# Fitting a nanobody to a bacterial ferredoxin-type protein

How does a binder grip a surface that is both greasy and charged? This site on a bacterial 4Fe-4S ferredoxin-type domain-containing protein sets hydrophobic strands beside loops bearing lysine, arginine and aspartate. Burying hydrocarbon pays, but polar groups stripped of water need new partners.

Target: MAESLNKEKARRAASHPDRPGDRCRAEPGAFRPVVNRNRCEAKGDCVEVCPYQVFEVARIESADFEALSLRGKLKVLVHGRKTAYTPNAAQCQACGLCVVACPEKAIALVPAPAPG

Starting nanobody: DVQLVESGGGLVQAGGSLRVSCAASGRTSSIKATGWFRQAPGKEREFVAAINTFNDFTYYADSVKGRFTISRDSAKNTVYLQMNSLKPEDTAVYYCAADVQHLGIIMTDPKDYDYWGQGTQVTVSS

Predicted complex (target, then binder):
Amino acid sequence: MAESLNKEKARRAASHPDRPGDRCRAEPGAFRPVVNRNRCEAKGDCVEVCPYQVFEVARIESADFEALSLRGKLKVLVHGRKTAYTPNAAQCQACGLCVVACPEKAIALVPAPAPG
Amino acid sequence: DVQLVESGGGLVQAGGSLRVSCAASGRTSSIKATGWFRQAPGKEREFVAAINTFNDFTYYADSVKGRFTISRDSAKNTVYLQMNSLKPEDTAVYYCAADVQHLGIIMTDPKDYDYWGQGTQVTVSS
């Protein structure tokens, strides 16, 4: 099992006073998380709290590294050249756990574009 | 309650730049995100850009991405929209709006914004 839900961290995030909602509020695909990679330190709290396995901490791809600020590049190098990705963003149900659980406040939710 | 006042609108030639400002007062600590919307004559109000207060994440409509920049000065309770490379189709009344409900989520539907300013006219001549 490469990814596991940390029920204790998820429970703490769910009871966070600033969490949007106390349960999932949207159909899958209505919202998606976006990661600010200049703030992300690849700590994996988003992976540990997400019940839908939206996130993966992985080696940063070259294009994403090149887009970082100078401070962001140094931060990523210090933290093992990793960042958070959202390979399963389509499964996001806008529960907000990742937003409040990230110690670097690196995650926001945005509406997904409607198909068209 | 939150009061929003836009300023900085005016007339500018195509290709020019303009910065509009949105000053917030009242219960400003309740603001979770500030958005800019615009309405041209005969059209519905459309989303332009937004910034949240939780982590300063920004989001732009495709039509303005790369040309417009939203930013926030928390000390002044003011949000700015820097508009570069302006086109005649950018002509509209620009409204700022505050979302006091959705922490860490950026909404693009005007119905999800609770407080609105009076609007400022931006006119881009060819």
């Amino acid at each position: 099992m490469a990814e596991s839900l940390n029920k204790e961290k998820a429970r703490r995030a769910a009871s966070h006073p600033d969490r949007p909602g106390d349960r999932c509020r949207a159909e899958p695909g209505a919202f998606r998380p976006v990661v600010n990679r200049n703030r992300c330190e690849a700590k994996g709290d988003c992976v540990e709290v997400c019940p839908y396995q939206v996130f993966e901490v992985a080696r940063i791809e070259s294009a994403d590294f090149e887009a970082l600020s100078l401070r962001g590049k140094l931060k990523v190098l210090v933290h093992g050249r990793k960042t958070a990705y959202t390979p399963n963003a389509a499964q996001c149900q806008a529960c907000g756990l990742c937003v409040v659980a990230c110690p670097e406040k690196a995650i926001a939710l945005v509406p997904a574009p409607a198909p068209g | 309650d939150v009061q929003l006042v836009e300023s900085g609108g005016g007339l500018v030639q195509a290709g020019g730049s303009l910065r509009v400002s949105c000053a917030a007062s009242g219960r400003t600590s309740s603001i979770k995100a500030t958005g800019w919307f615009r309405q041209a004559p005969g059209k519905e109000r459309e989303f332009v850009a937004a910034i949240n207060t939780f982590n300063d994440f920004t989001y732009y409509a495709d039509s303005v991405k790369g040309r417009f920049t939203i930013s926030r000065d928390s000390a002044k309770n003011t949000v700015y929209l820097q508009m570069n490379s302006l086109k005649p189709e950018d002509t509209a009344v620009y409204y700022c709006a505050a979302d006091v409900q959705h922490l860490g989520i950026i909404m693009t539907d005007p119905k999800d914004y609770d407080y609105w300013g009076q609007g400022t006219q931006v006119t881009v001549s060819s």

All structures and outcomes here are computed, not measured. Numbering is sequential along each chain, and residues belong to the nanobody unless marked as the target's. Each mutant is built on, and compared with, the template: the best design so far.

## 1. L103->P and M107->P

Q: In CDR3, L103 touches target D18 and M107 touches target F31. Does L103->P with M107->P improve binding, or is it a liability?

A: It's a predicted liability. The mutant cannot be placed reliably. Proline restricts the backbone and may distort the loop, though either mutation could be responsible.

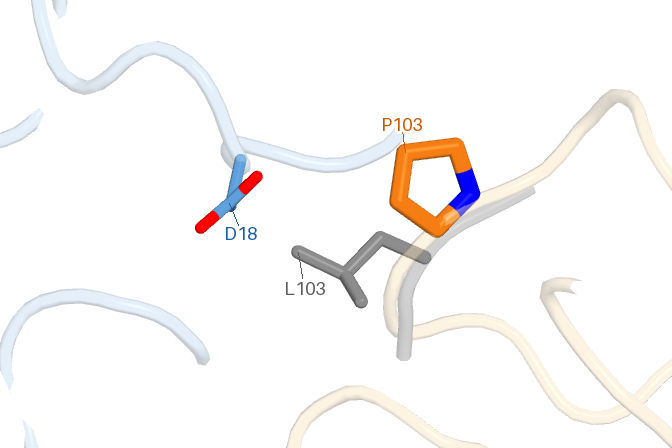
L103->P near target D18, with the old side chain gray, the new one orange and target residues blue. Throughout, dashed lines are the polar contacts of just the one model drawn; some don't hold up in repeat predictions, and the text doesn't count them.

## 2. F57->Y and T108->P

Q: F57 in CDR2 meets target V34, N36 and A108, while T108 in CDR3 grazes target P111. Should we expect F57->Y with T108->P to leave binding intact, or change it?

A: Change it, for the better by prediction, and this becomes the template. Y57 trades target N36 for target V110. P108 rests against target F31 and P111, and Y59 and I106 also reach target P111. Proline may brace the loop here, but the mutations share the credit.

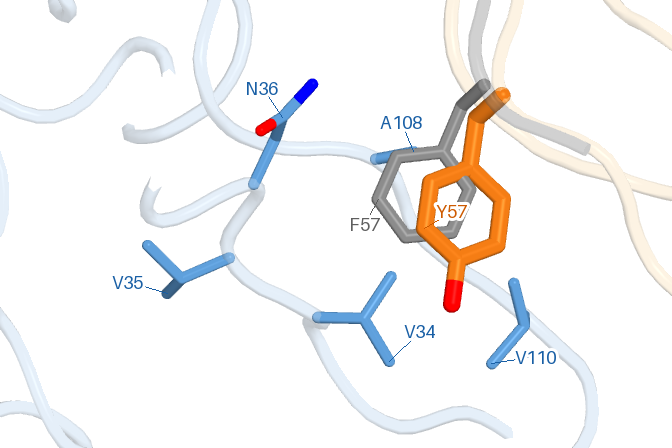
F57->Y among target V34, N36, A108 and V110.

## 3. G104->V and I106->Y

Q: In CDR3, G104 and I106 hydrogen-bond with target L109, backbone to backbone, and I106 touches target V110 and P111. Would G104->V with I106->Y make a stronger or a weaker candidate?

A: Much weaker, the prediction suggests. No dependable binding position emerges. The added bulk may obstruct the backbone pairing.

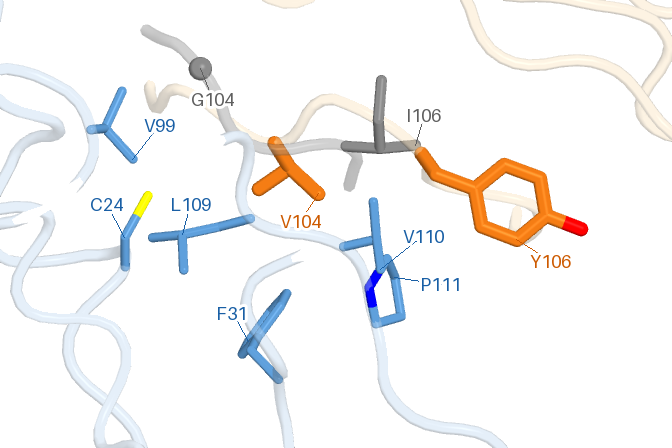
G104->V and I106->Y near target F31, L109, V110 and P111.

## 4. F54->E and Y57->I

Q: In CDR2, F54 lies against target V99 and K105, and Y57 against target V34, A108 and V110. Would F54->E with Y57->I make binding worse or better?

A: Better, as modelled, and both mutations join the template. E54 forms a salt bridge with target K105, I57 fits against target V34, N36, I107 and A108, and N55's backbone gains a hydrogen bond to target N36. Charge pairing and a more compact hydrophobe plausibly both help.

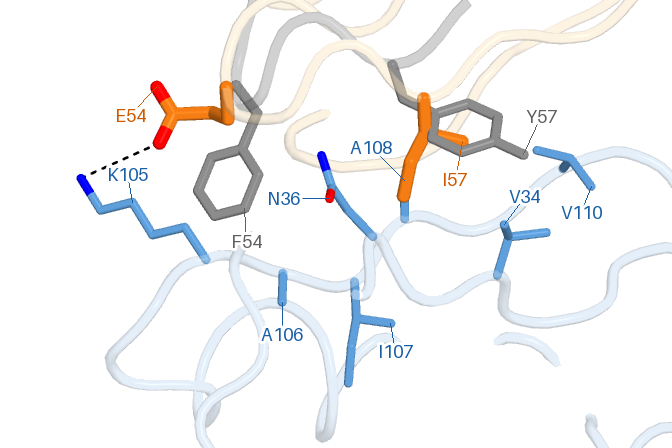
F54->E and Y57->I beside target V34, N36, K105 and I107.

## 5. I57->W and I105->W

Q: I57 occupies the patch around target V34, while I105 in CDR3 contacts target P20, F31 and L109. Is I57->W with I105->W likely to make the binder stickier?

A: No, it is predicted to be far less sticky. The complex is too uncertain to assign contacts, but tryptophan may be too large for either site.

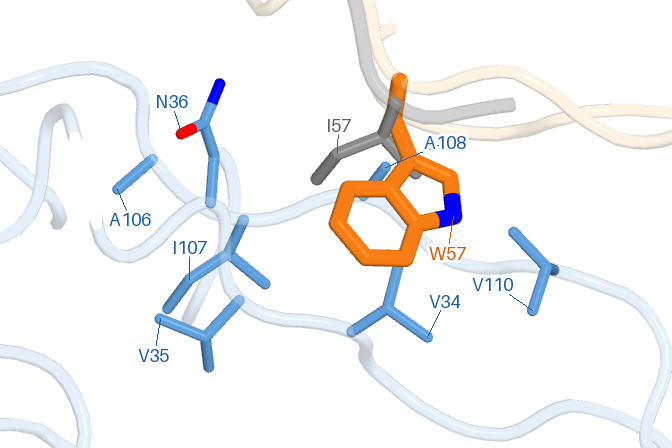
I57->W near target V34, N36, I107 and A108.

## 6. E54->I and I57->F

Q: E54 pairs with target K105, and I57 touches target V34, N36, I107 and A108. Does E54->I with I57->F reduce the binder's hold?

A: Yes, the predicted hold is reduced. I54 still touches target K105 but cannot pair with its charge. F57 exchanges target I107 for target V35, and N55 loses its bond to target N36. The lost polar interactions probably matter.

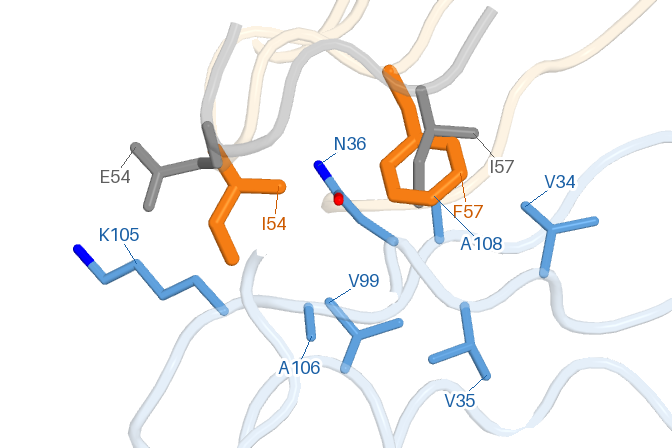
E54->I and I57->F beside target V34, V35, N36 and K105.

## 7. I57->Y and D112->G

Q: I57 sits against the target's strands, whereas D112 in CDR3 has no lasting contact. Does I57->Y with D112->G improve binding, or is it a liability?

A: It's a severe predicted liability, with no trustworthy placement. Tyrosine is accommodated in mutant 2, so perhaps it suits this template less, or glycine loosens CDR3.

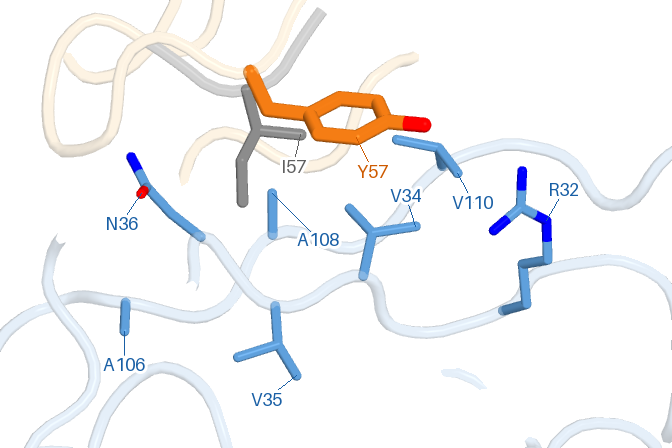
I57->Y near target R32, V34, N36 and A108.

## 8. I57->F and L103->I

Q: I57 covers the patch around target V34, and L103 meets target D18. Should we expect I57->F with L103->I to leave binding intact, or change it?

A: Change it, much for the worse in the prediction. I103 keeps target D18 and F57 adds target V35 and A106, yet N55 loses its hydrogen bonds to target N36 and I107. As in mutant 6, the ring may displace N55: broader contact need not mean better fit.

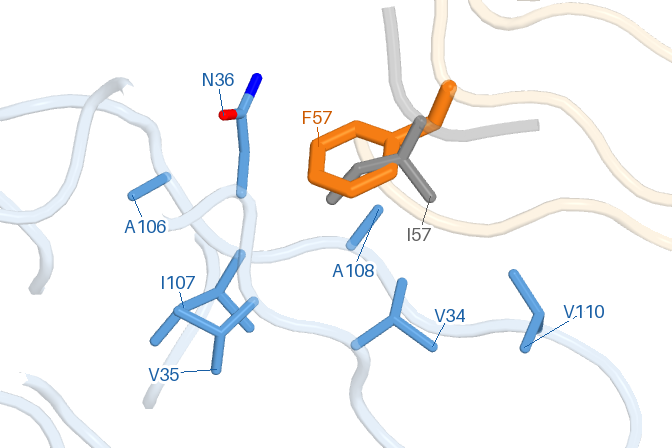
I57->F among target V34, V35, N36, A106 and I107.

## 9. Y59->A and L103->P

Q: Y59 in CDR2 touches target V110 and P111, and L103 touches target D18. Would Y59->A with L103->P make a stronger or a weaker candidate?

A: Stronger, by prediction, and it becomes the template. A59 retains target V110, P103 retains target D18, and N55 now meets target R39. A trimmed side chain or a stiffer loop may improve seating. Proline's acceptance here casts suspicion on M107->P in mutant 1.

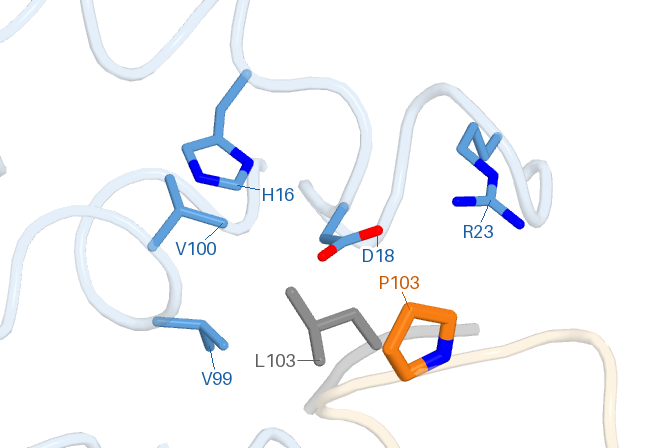
L103->P near target H16, D18 and R23.

## 10. I57->L and I105->G

Q: I57 rests on the target's strands, and I105 nestles among target P20, C24, F31 and L109. Would I57->L with I105->G make binding worse or better?

A: Far worse, as computed, and no convincing complex forms. Glycine presumably leaves a hydrophobic gap, although leucine's different branching may also cost something.

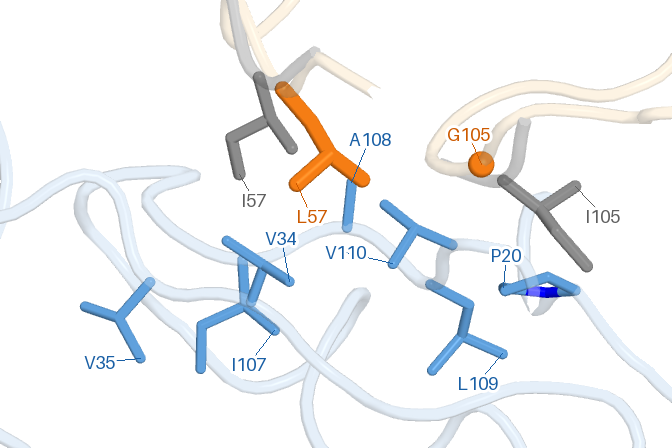
I57->L and I105->G, laid onto the earlier design's pose, near target P20, V34 and L109.

## 11. E54->R and P108->V

Q: E54 pairs with target K105 and bonds through its backbone to target R39, while P108 touches target F31 and P111. Is E54->R with P108->V likely to make the binder stickier?

A: No, it is expected to be much less sticky. R54 hydrogen-bonds to target V99's backbone but puts positive charge against target K105. V108 loses target F31, and N55 loses target R39. Repulsion and poorer packing may both contribute.

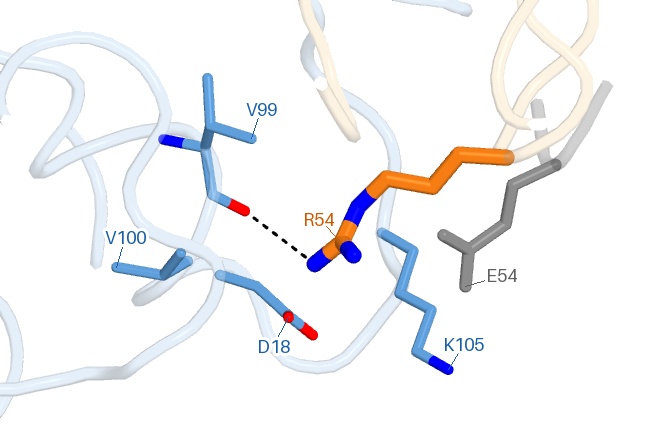
E54->R beside target V99, V100 and K105.

## 12. H102->Y and I105->W

Q: H102 in CDR3 touches target C24, and I105 touches target P20, C24, F31 and L109. Does H102->Y with I105->W reduce the hold?

A: Yes, the modelled hold is reduced. Y102 meets target P20 and hydrogen-bonds to target R23. W105 swaps target P20 for target A94, and N55 loses target R39. The contacts offer no clear explanation, though larger rings may strain the fit.

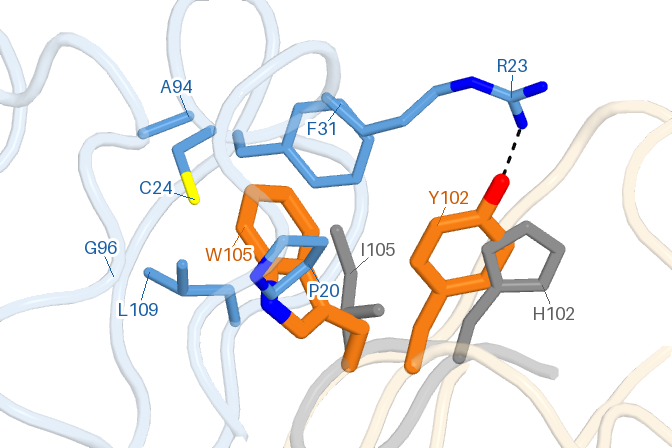
H102->Y and I105->W among target P20, R23, C24, F31 and A94.

## 13. N55->G and Q101->N

Q: N55 in CDR2 hydrogen-bonds to target N36 and the backbone of target K105 and I107. In CDR3, Q101's backbone bonds to target R23. Does N55->G with Q101->N improve binding, or is it a liability?

A: It's a predicted liability. Neither new residue keeps a stable contact, and the binder shifts, losing E54's salt bridge and I57's contacts with target N36 and I107. This suggests that N55 helps position CDR2.

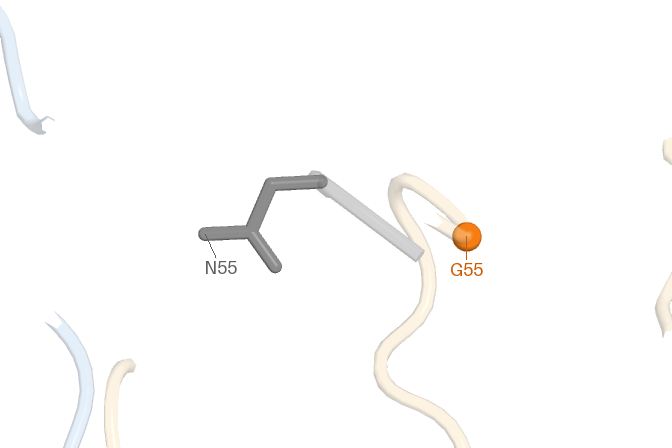
N55->G, with the old binder laid onto the new pose and no target residue near enough to draw.

## 14. N55->D and M107->Q

Q: N55 bonds to the target's backbone, and M107 leans on target F31. Should we expect N55->D with M107->Q to leave binding intact, or change it?

A: Change it, with a large predicted loss. D55 keeps target N36 and R39 but drops the bonds to target K105 and I107, while Q107 only brushes target F31. Aspartate's side chain cannot donate hydrogen bonds to carbonyls, and glutamine is more polar than methionine, so both plausibly hurt.

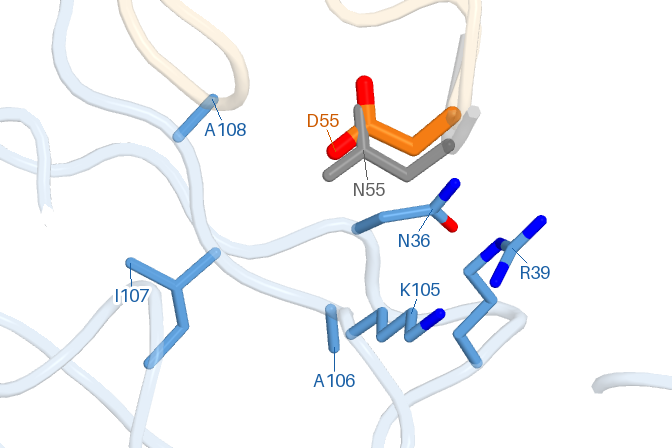
N55->D among target N36, R39, K105 and I107.

## 15. N55->P and G104->K

Q: N55 engages target N36, R39, K105 and I107, while G104 pairs with target L109. Would N55->P with G104->K make a stronger or a weaker candidate?

A: Far weaker, by prediction. P55 merely skims target N36. K104 keeps the backbone pairing, touches target V99 and bonds to target K105's backbone. However, E54's salt bridge disappears, I57 loses target I107, and P103 loses target D18. Losing N55's hydrogen bonds is a likely cause, though lysine may contribute.

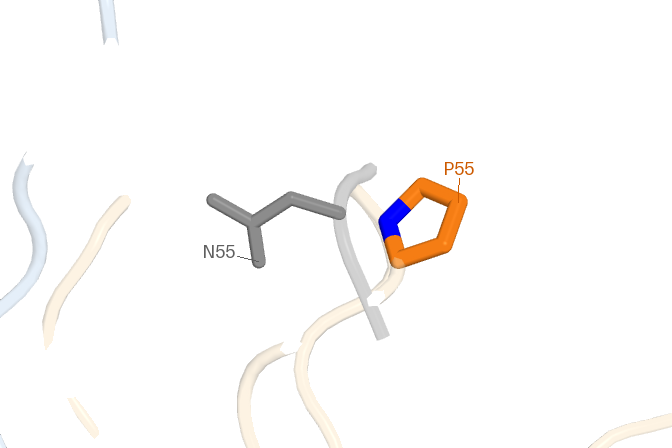
N55->P, with the old binder laid onto the new pose and no target residue within drawing range.

## What this target wants

Mutant 9 is the best design, with a confidently modelled interface and far better predicted binding than the start. It carries F54->E, F57->I, Y59->A, L103->P and T108->P.

Final nanobody: DVQLVESGGGLVQAGGSLRVSCAASGRTSSIKATGWFRQAPGKEREFVAAINTENDITAYADSVKGRFTISRDSAKNTVYLQMNSLKPEDTAVYYCAADVQHPGIIMPDPKDYDYWGQGTQVTVSS

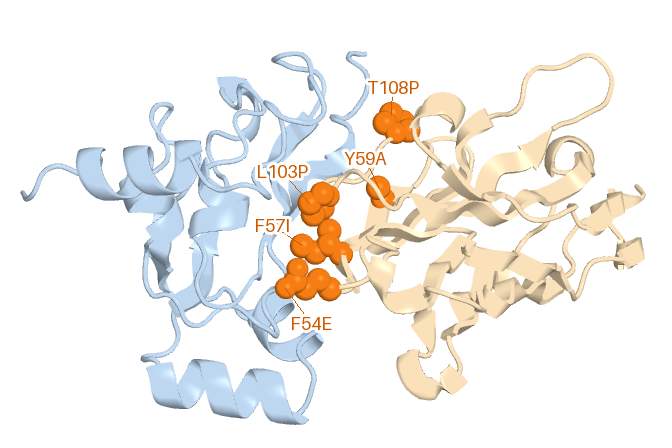
The final complex, with the target pale blue, the binder pale orange and side chains that differ from the start as orange spheres.

Because the mutations come in pairs, preferences at individual positions are inferences. In CDR2, the predictions favor acidic E54 opposite target K105, the amide of N55 for bonding to the target's backbone, and compact, branched I57 against the strands. Alanine suffices at 59.

In CDR3, they favor G104 and I106 pairing with the backbone of target L109, and medium-sized hydrophobes at 105 and 107 around target F31. Proline suits 103 and 108.

The predictions argue against positive charge at 54, replacing N55, putting rings back at 57, adding bulk at 104 and 106, tryptophan or glycine at 105, and proline or glutamine at 107.